# Side-chain swaps in a minibinder against UPF0336 protein RS85_02160

The target, UPF0336 protein RS85_02160 from Micrococcales: MAVNQDLVGRSFPPTAPYLVGREKVREFARAVFADAPQHTDVEAARALGFDDVVAPPTFAMVIQDLALQQLLGQEDSGIVLARTIHAEQRFSYRRPIVAGDELTATQRVTGIRMMGGNAMVTSEAAITDAEGAHVVTATSVLLVGADASADDSADEEKGA

The starting 64-residue minibinder: DIEFVIRLQPDGTYVRTLTDADGRYTSEPYRRPFRFPGADDASFLAPDREDSRALDAAWERAIR

Co-folded model of the target and the binder:
């Protein structure tokens, strides 16, 4: 199944609001080796001027993933995760994510470029807080193989 | 604004870059299986403790 070109320009409904939990931020920070005290210690975060613990820069992936599930849940998308390479992930922050934020992602597919048997899918999510203010834009570039069943043996010629 | 990018390189490694008005941090390259990870797959996001500490210091400066 090929990637569905009709996805280009498609917008998806906003995700349900996600409440950024203090313990989720702490656990995430440990998992990504973000050791600075503002990620886990509320008083350290407040000393920097934030209301609660500050998420590391990759935390926006947690929120974007909720929106990506809408795209991947499209019955006719043609996106097969087993053939998908995450070629680029970008975050453009207006401000950091802080525990207590209620975040909504609104995603659209901004482009699909066909490259031989592969498709490069670009998806952009605008992430906004409970007041509608922009917090971060998260962009994923996915390289999706259009057909893997016919020629999996092509790589064996180069093996030695 | 603060830009953070994880990008696949031609040699199959990933590089992380954090950029703001005052400077740019660029990681050492790292390898990861190239399938799309779940949101909680930290090894895609932060495969190396020393590199992640340097990134975190750059993040702290950027958000001050």
């Amino acid at each position: 199944m090929a990637v569905n070109q009709d996805l280009v320009g498609r917008s998806f409904p906003p995700t349900a609001p996600y409440l950024v939990g203090r313990e989720k931020v702490r656990e995430f920070a440990r998992a990504v080796f973000a050791d600075a005290p503002q990620h886990t210690d509320v008083e350290a975060a407040r000393a920097l001027g934030f209301d609660d613990v500050v998420a590391p820069p990759t935390f926006a992936m947690v929120i974007q993933d909720l929106a990506l599930q809408q795209l991947l849940g499209q019955e006719d998308s043609g996106i097969v995760l087993a053939r998908t390479i995450h070629a680029e992930q970008r975050f453009s922050y207006r401000r950091p994510i802080v525990a207590g934020d209620e975040l909504t992602a609104t995603q659209r597919v901004t482009g699909i470029r066909m490259m031989g048997g592969n498709a490069m899918v670009t998806s952009e999510a605008a992430i906004t807080d409970a007041e509608g203010a922009h917090v971060v834009t998260a962009t994923s570039v996915l390289l999706v193989g259009a057909d893997a069943s016919a020629d999996d043996s092509a790589d064996e010629e180069k093996g030695a | 604004d603060i830009e953070f990018v994880i990008r696949l390189q031609p040699d199959g490694t990933y590089v992380r870059t954090l950029t703001d008005a005052d400077g740019r941090y660029t990681s050492e390259p790292y390898r990861r299986p190239f399938r799309f990870p779940g949101a909680d797959d930290a090894s895609f996001l932060a495969p190396d403790r020393e590199d992640s500490r340097a990134l975190d210091a750059a993040w702290e400066r950027a958000i001050r």

The site had two main parts. The binder's first strand paired with the target strand running from Ala87 to Tyr93, while its helix and preceding loop covered the target's Val32 to His39 and the surface around Pro57.

All structures and binding changes here were computed, not measured in the lab. Each trial was compared with the parent, the best design up to that point.

## Trial 1: Glu3Tyr, Pro37Lys, Pro47Gln, Arg53Ala

The binder received tyrosine in place of Glu3, lysine in place of Pro37, glutamine in place of Pro47 and alanine in place of Arg53. Glu3 had hydrogen-bonded to target Ser92, and Arg53 had formed a salt bridge with target Asp35.

The predicted call was that binding stayed flat, so the parent remained. Both interactions disappeared, but Gln47 hydrogen-bonded to the backbone of target Val32 and Phe33, perhaps compensating.

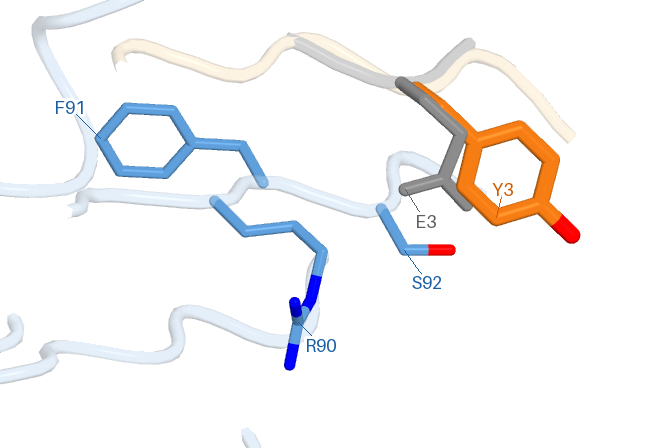
Tyrosine in place of Glu3 near target Arg90, Phe91 and Ser92, with the old side chain gray, the new one orange and target residues blue. Throughout, dashed lines are the polar contacts of just the one model drawn; some don't hold up in repeat predictions, and the text doesn't count them.

## Trial 2: Ile2His, Ile6Glu, Arg53Lys, Arg64Phe

This trial put histidine in place of Ile2, glutamate in place of Ile6, lysine in place of Arg53 and phenylalanine in place of Arg64. The isoleucines had made backbone hydrogen bonds with target Tyr93 and Gln89.

The computed outcome was a large loss of binding. Those bonds survived and Phe64 reached target Pro96, but salt bridges to target Asp35 and Arg94 vanished. Replacing strand-favoring isoleucines may have destabilized the pairing.

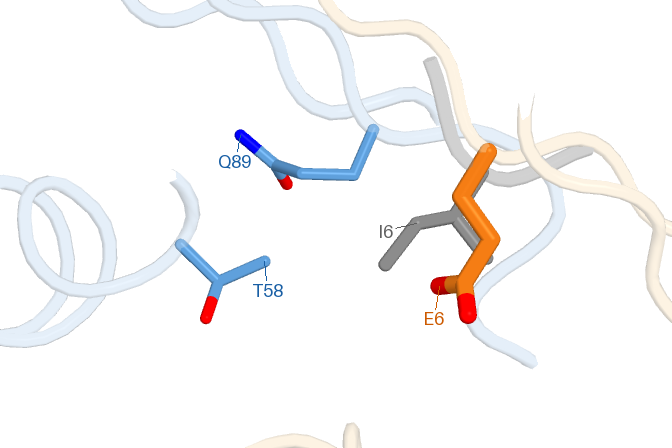
Glutamate in place of Ile6, with target Thr58 and Gln89.

## Trial 3: Val5Ile, Arg7Ala, Leu18Phe, Ile63Asn

The swaps were isoleucine in place of Val5, alanine in place of Arg7, phenylalanine in place of Leu18 and asparagine in place of Ile63. Val5 and Arg7 had engaged target Glu88, and Ile63 had rested against target Phe50, Val54 and Pro96.

As modeled, the set appeared to impair binding severely, leaving no reliable placement. Removing Arg7's salt bridge or putting polar asparagine on a hydrophobic patch could have contributed.

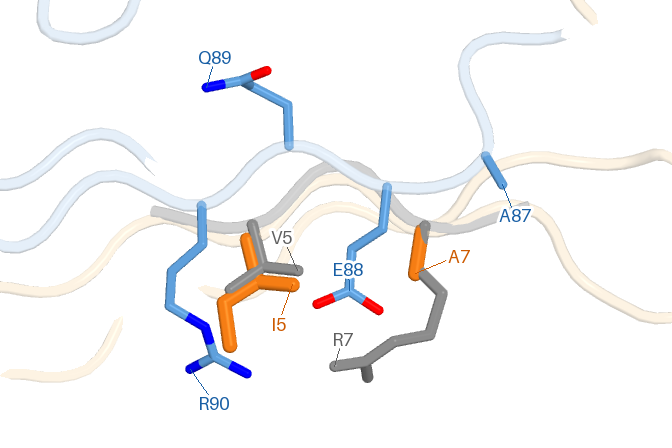
Isoleucine in place of Val5 and alanine in place of Arg7, beside target Ala87 to Arg90.

## Trial 4: Phe4Met, Ala42His, Arg49Asp, Ser52Thr

The binder took methionine in place of Phe4, histidine in place of Ala42, aspartate in place of Arg49 and threonine in place of Ser52. Phe4 had contacted target Pro57, Thr58 and Phe91, while Arg49 and Ser52 had touched target Phe33.

According to the model, binding decreased sharply. Met4 lost target Thr58, His42 met target Met61, and binder Asp56 lost its hydrogen bond to target Ala36. No single swap could be blamed.

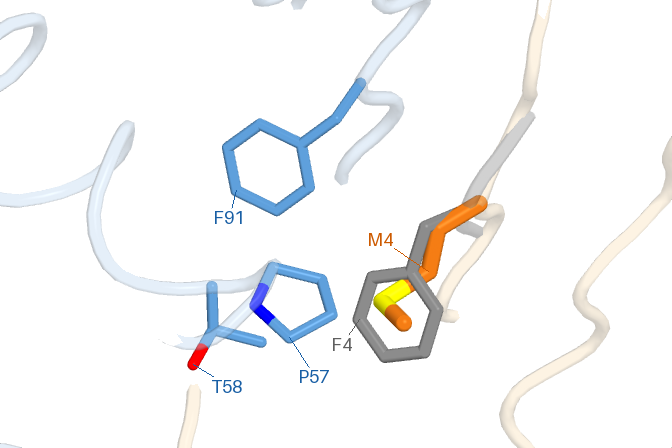
Methionine in place of Phe4, with target Pro57, Thr58 and Phe91.

## Trial 5: Phe4Val

Valine in place of Phe4 shrank the side chain that had spanned target Pro57, Thr58 and Phe91.

Here the predicted call was flat binding, and the parent stayed. Val4 kept only its packing and backbone bond with target Phe91. A small, strand-favoring hydrophobic residue apparently sufficed, so losing Thr58 was unlikely to explain trial 4.

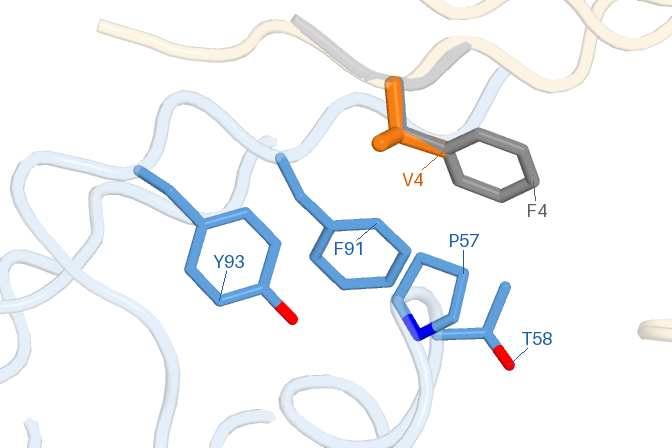
Valine in place of Phe4, with target Pro57, Thr58, Phe91 and Tyr93.

## Trial 6: Ala42Tyr

Tyrosine in place of Ala42 enlarged a binder loop residue that had only grazed target Ala31.

The predicted outcome was no real change in binding, and the swap was not kept. Tyr42 reached target Phe28, but extra packing from a presumably flexible loop seemed to add little.

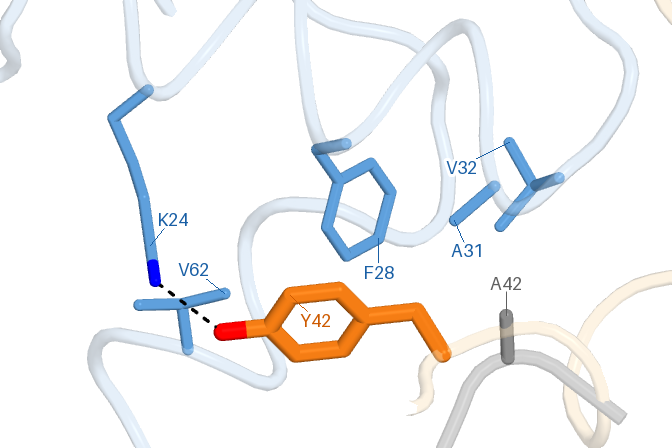
Tyrosine in place of Ala42, near target Phe28, Ala31 and Val32.

## Trial 7: Ser52Ala

Alanine in place of Ser52 removed a hydroxyl from the binder's helix, where it lay against target Phe33.

The modeled swap appeared to leave binding unaffected, so the parent stood. Ala52 kept that contact, suggesting the hydroxyl was dispensable. Binder Arg53's salt bridge was lost without evident cost.

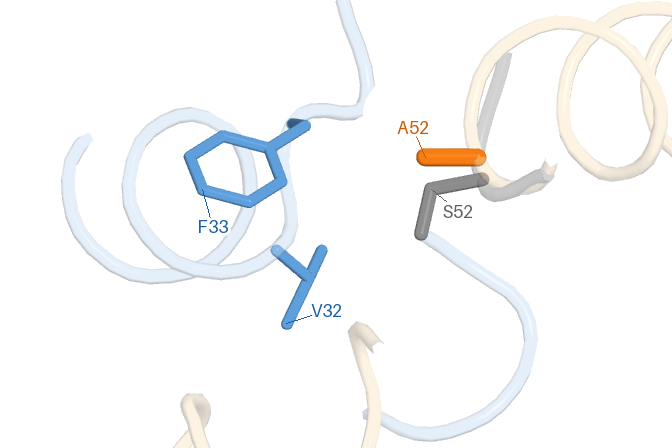
Alanine in place of Ser52, with target Val32 and Phe33.

## Trial 8: Glu3His, Ile6Ala, Leu18Phe, Asp48His

This trial combined histidine in place of Glu3, alanine in place of Ile6, phenylalanine in place of Leu18 and histidine in place of Asp48. Glu3 and Ile6 had bonded to the target strand; the others had hardly touched the target.

According to the model, binding fell steeply, and the binder's position became uncertain. The set shared an Ile6 replacement with trial 2 and Phe18 with trial 3, making both suspects.

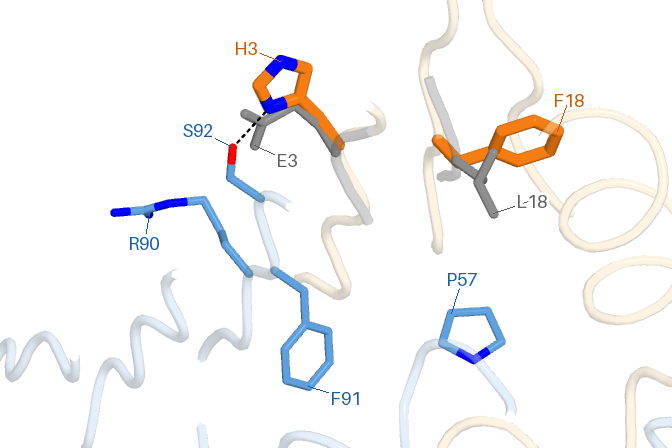
Histidine in place of Glu3 and phenylalanine in place of Leu18, with target Pro57 and Arg90 to Ser92.

## Trial 9: Leu45Pro, Arg49Glu, Arg53Ala, Trp59Ile

The binder gained proline in place of Leu45, glutamate in place of Arg49, alanine in place of Arg53 and isoleucine in place of Trp59. Leu45 had touched target Phe28 and Thr58. Trp59 had covered target Pro56, Pro57, Tyr93 and Pro96 and hydrogen-bonded to the backbone of target Ala55.

The predicted call was that binding went far down, with no dependable complex. Isoleucine can supply neither tryptophan's broad ring nor its hydrogen bond, a plausible contributor.

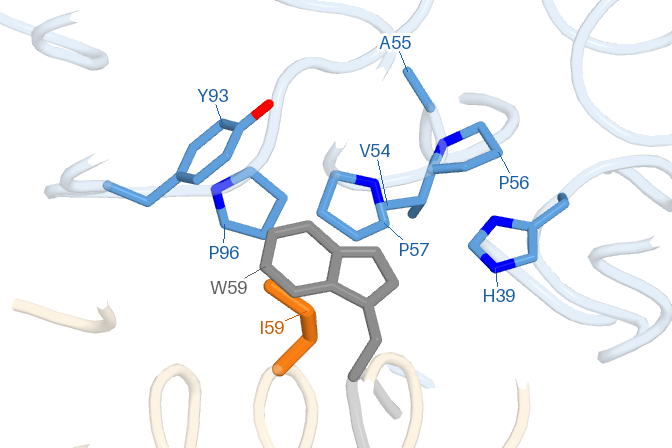
Isoleucine in place of Trp59, among target Ala55, Pro56, Pro57, Tyr93 and Pro96.

## Trial 10: Phe4Arg

Arginine in place of Phe4 brought a charge to the binder position facing target Pro57, Thr58 and Phe91.

The computed outcome was a large loss of binding, with no trustworthy placement. Since valine had been tolerated, the likely problem was burying a long, charged side chain against a mostly nonpolar surface.

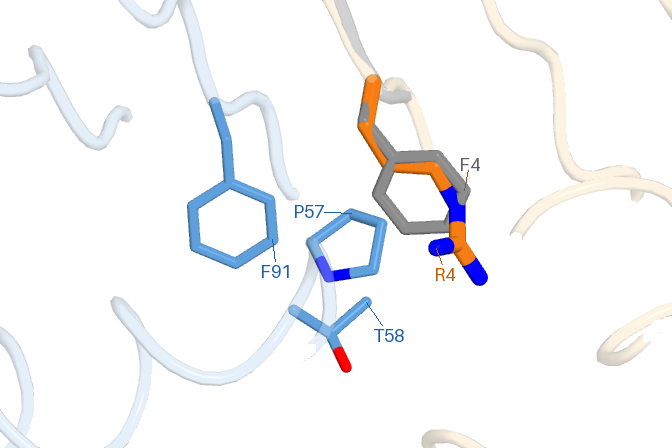
Arginine in place of Phe4, with target Pro57, Thr58 and Phe91.

## Trial 11: Asp48Glu

Glutamate in place of Asp48 lengthened a binder loop residue that had brushed target Phe33.

As modeled, the swap appeared to enhance binding, and this design became the parent. Glu48 made no lasting contact, but binder Leu45 gained target Met61 and binder Ala46 gained target Phe33, while Arg53's salt bridge dropped away. The benefit was probably indirect, through loop seating.

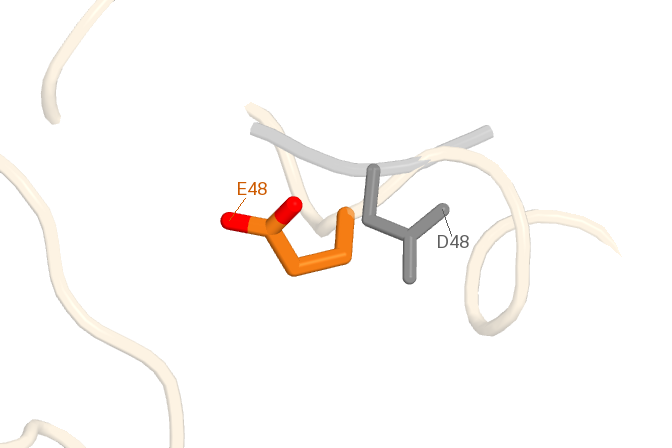
Glutamate in place of Asp48, with no target residue near enough to draw.

## Trial 12: Ala46Val

Valine in place of Ala46 added bulk where the binder's loop met target Val32 and Phe33.

According to the model, binding decreased, and the parent remained. Val46 merely skimmed target Ala31, and binder Leu45 lost target Met61. In this parent, the branched side chain may have unseated the loop.

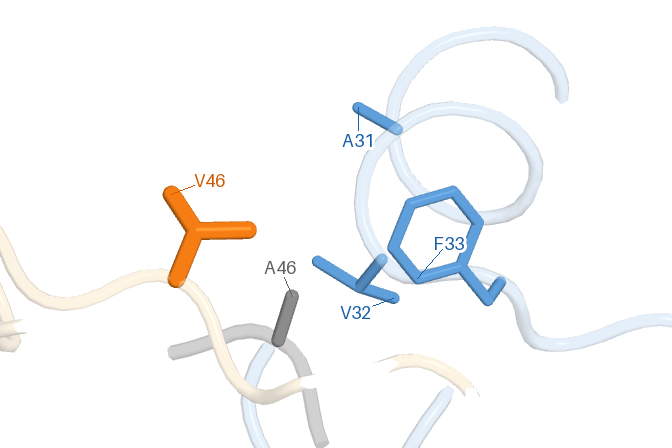
Valine in place of Ala46, with target Ala31, Val32 and Phe33.

## Trial 13: Ala39Gly, Leu45Phe, Arg49Gly, Arg64Gln

The swaps were glycine in place of Ala39, phenylalanine in place of Leu45, glycine in place of Arg49 and glutamine in place of Arg64. Leu45 had contacted target Phe28, Thr58 and Met61, and Arg49 target Phe33.

The predicted call was binding sharply down, despite new hydrogen bonds from binder Glu60. Phe45 retained only target Met61, and binder Gly49 and Ser52 were off target Phe33. Glycine may have loosened the helix.

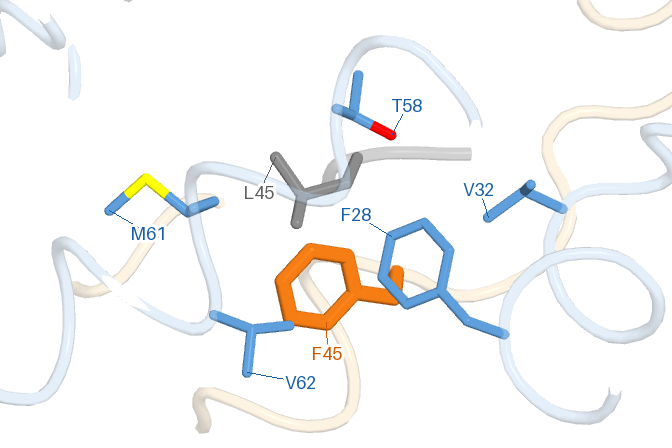
Phenylalanine in place of Leu45 near target Phe28, Thr58 and Met61, with the old binder overlaid on the new pose.

## Trial 14: Asp1Met, Arg16Ala, Pro33Asp, Ala46Val

The binder received methionine in place of Asp1, alanine in place of Arg16, aspartate in place of Pro33 and valine in place of Ala46. Asp1 had formed a salt bridge with target Arg94, and Ala46 had touched target Val32 and Phe33. The others had lacked stable contacts.

The predicted outcome was a gain in binding, and all four swaps entered the parent. Met1 lay against target Ser92 and Tyr93, Val46 held target Val32 and Phe33, and binder Arg53 regained its salt bridge. Valine alone had been unfavorable, so its companions presumably accommodated or outweighed it.

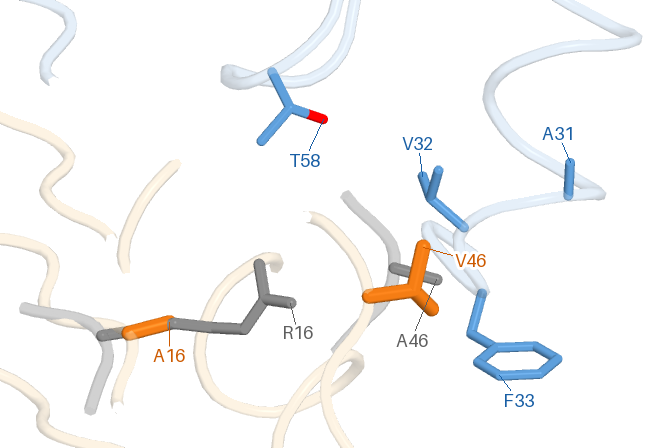
Valine in place of Ala46 and alanine in place of Arg16, with target Val32, Phe33 and Thr58.

## Trial 15: Ala39Pro, Phe44Leu, Asp56Leu, Trp59Ile

This trial put proline in place of Ala39, leucine in place of Phe44, leucine in place of Asp56 and isoleucine in place of Trp59. Phe44 had touched target His86 and Gln89, Asp56 had hydrogen-bonded to target Asp35, Ala36 and His39, and Trp59 had covered the proline-rich patch.

The modeled set appeared to impair binding greatly. Leu44 disengaged, Leu56 made no hydrogen bonds, and Ile59 kept only target Pro57. Several anchors had probably weakened together.

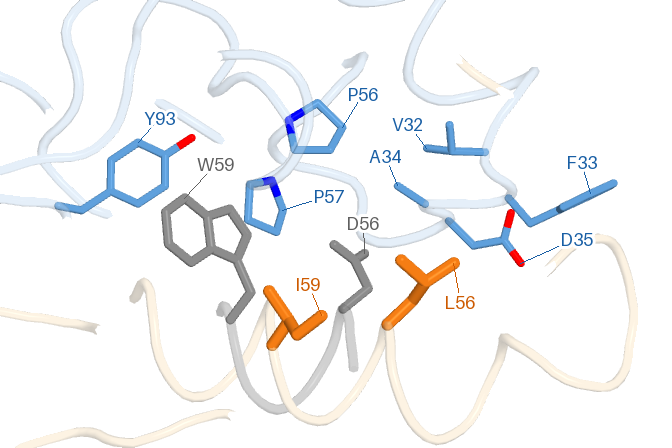
Leucine in place of Asp56 and isoleucine in place of Trp59, near target Ala34, Asp35 and Pro57.

## Trial 16: Phe36Arg, Leu45Pro, Val46Pro, Arg53Ala

The binder took arginine in place of Phe36, proline in place of both Leu45 and Val46, and alanine in place of Arg53. Phe36 no longer had steady contacts, but Leu45 had touched target Thr58 and Met61, and Arg53 target Asp35.

According to the model, binding decreased. Pro46 preserved valine's contacts with target Val32 and Phe33, while Pro45 and Ala53 lost theirs. Since the salt bridge had seemed expendable earlier, losing Leu45 was the likelier cause.

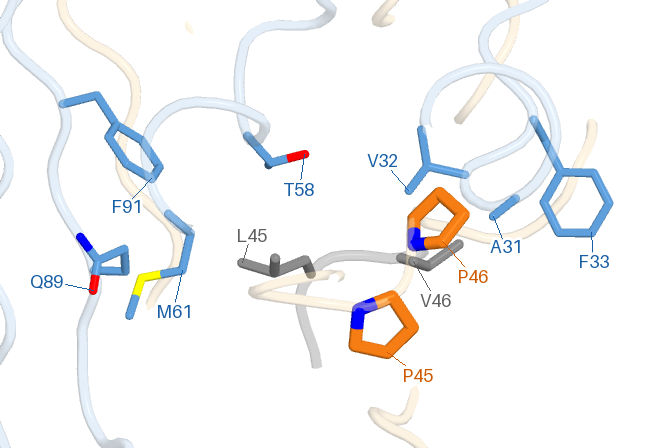
Proline in place of Leu45 and Val46, near target Val32, Phe33, Thr58 and Met61.

## Trial 17: Phe4Gln, Phe34Leu, Val46Ile, Arg49Phe

The swaps were glutamine in place of Phe4, leucine in place of Phe34, isoleucine in place of Val46 and phenylalanine in place of Arg49. Phe4 had packed against target Pro57, Thr58 and Phe91, and Val46 and Arg49 against target Phe33.

The predicted call was binding far down. The binder shifted: Gln4 packed only against target Pro57, Ile46 moved to target Phe28, and Phe49 made glancing contact. Polarity at position 4 may again have hurt.

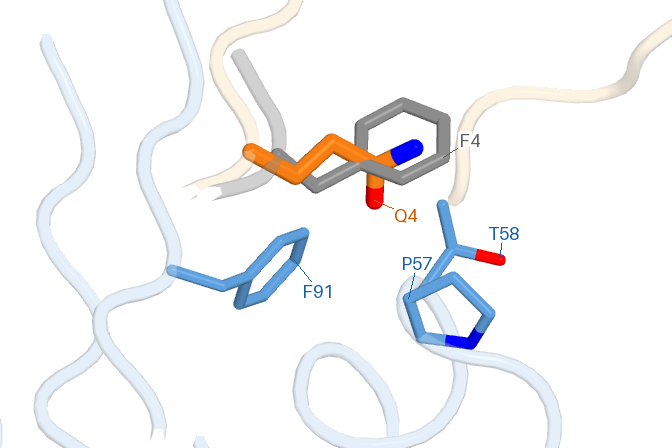
Glutamine in place of Phe4, with target Pro57, Thr58 and Phe91.

## What the target wants from a binder

The best design came from trial 14: MIEFVIRLQPDGTYVATLTDADGRYTSEPYRRDFRFPGADDASFLVPEREDSRALDAAWERAIR

It carried Met1, Ala16, Asp33, Val46 and Glu48, and was predicted to bind far better than the start, with a confidently modeled interface.

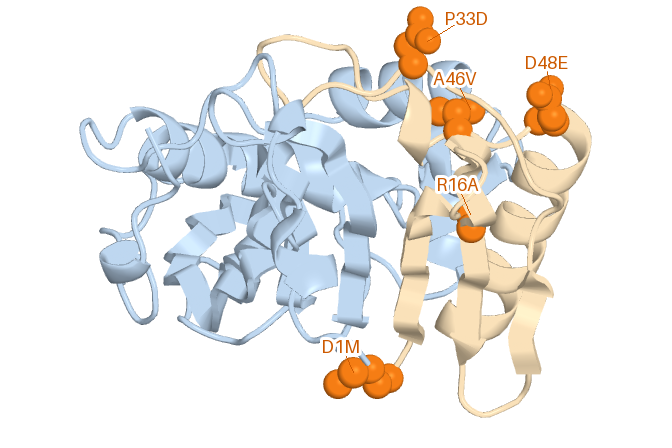
The final complex, with the target pale blue, the binder pale orange and side chains that differ from the start as orange spheres.

The predictions favor a binder strand paired with target Ala87 to Tyr93, with a hydrophobic residue at position 4, either phenylalanine or valine. They favor a loop that seats Leu45 against target Thr58 and Met61 and a compact nonpolar residue 46 against target Val32 and Phe33, supported indirectly by Glu48.

On the helix, they favor Asp56 for hydrogen bonds around target Asp35 to His39, Trp59 for the proline-rich patch and hydrophobic Ile63 beside target Phe50 and Pro96. These three, like Ile6 and Arg49, were changed only in combinations, so their individual importance remains an inference.

Binder positions 42 and 52 tolerated the swaps tried alone, and Arg53's salt bridge looked optional. The predictions argue against arginine, and perhaps any polar residue, at position 4, against proline at 45, and against adding bulk at 46 without regard to the rest of the binder.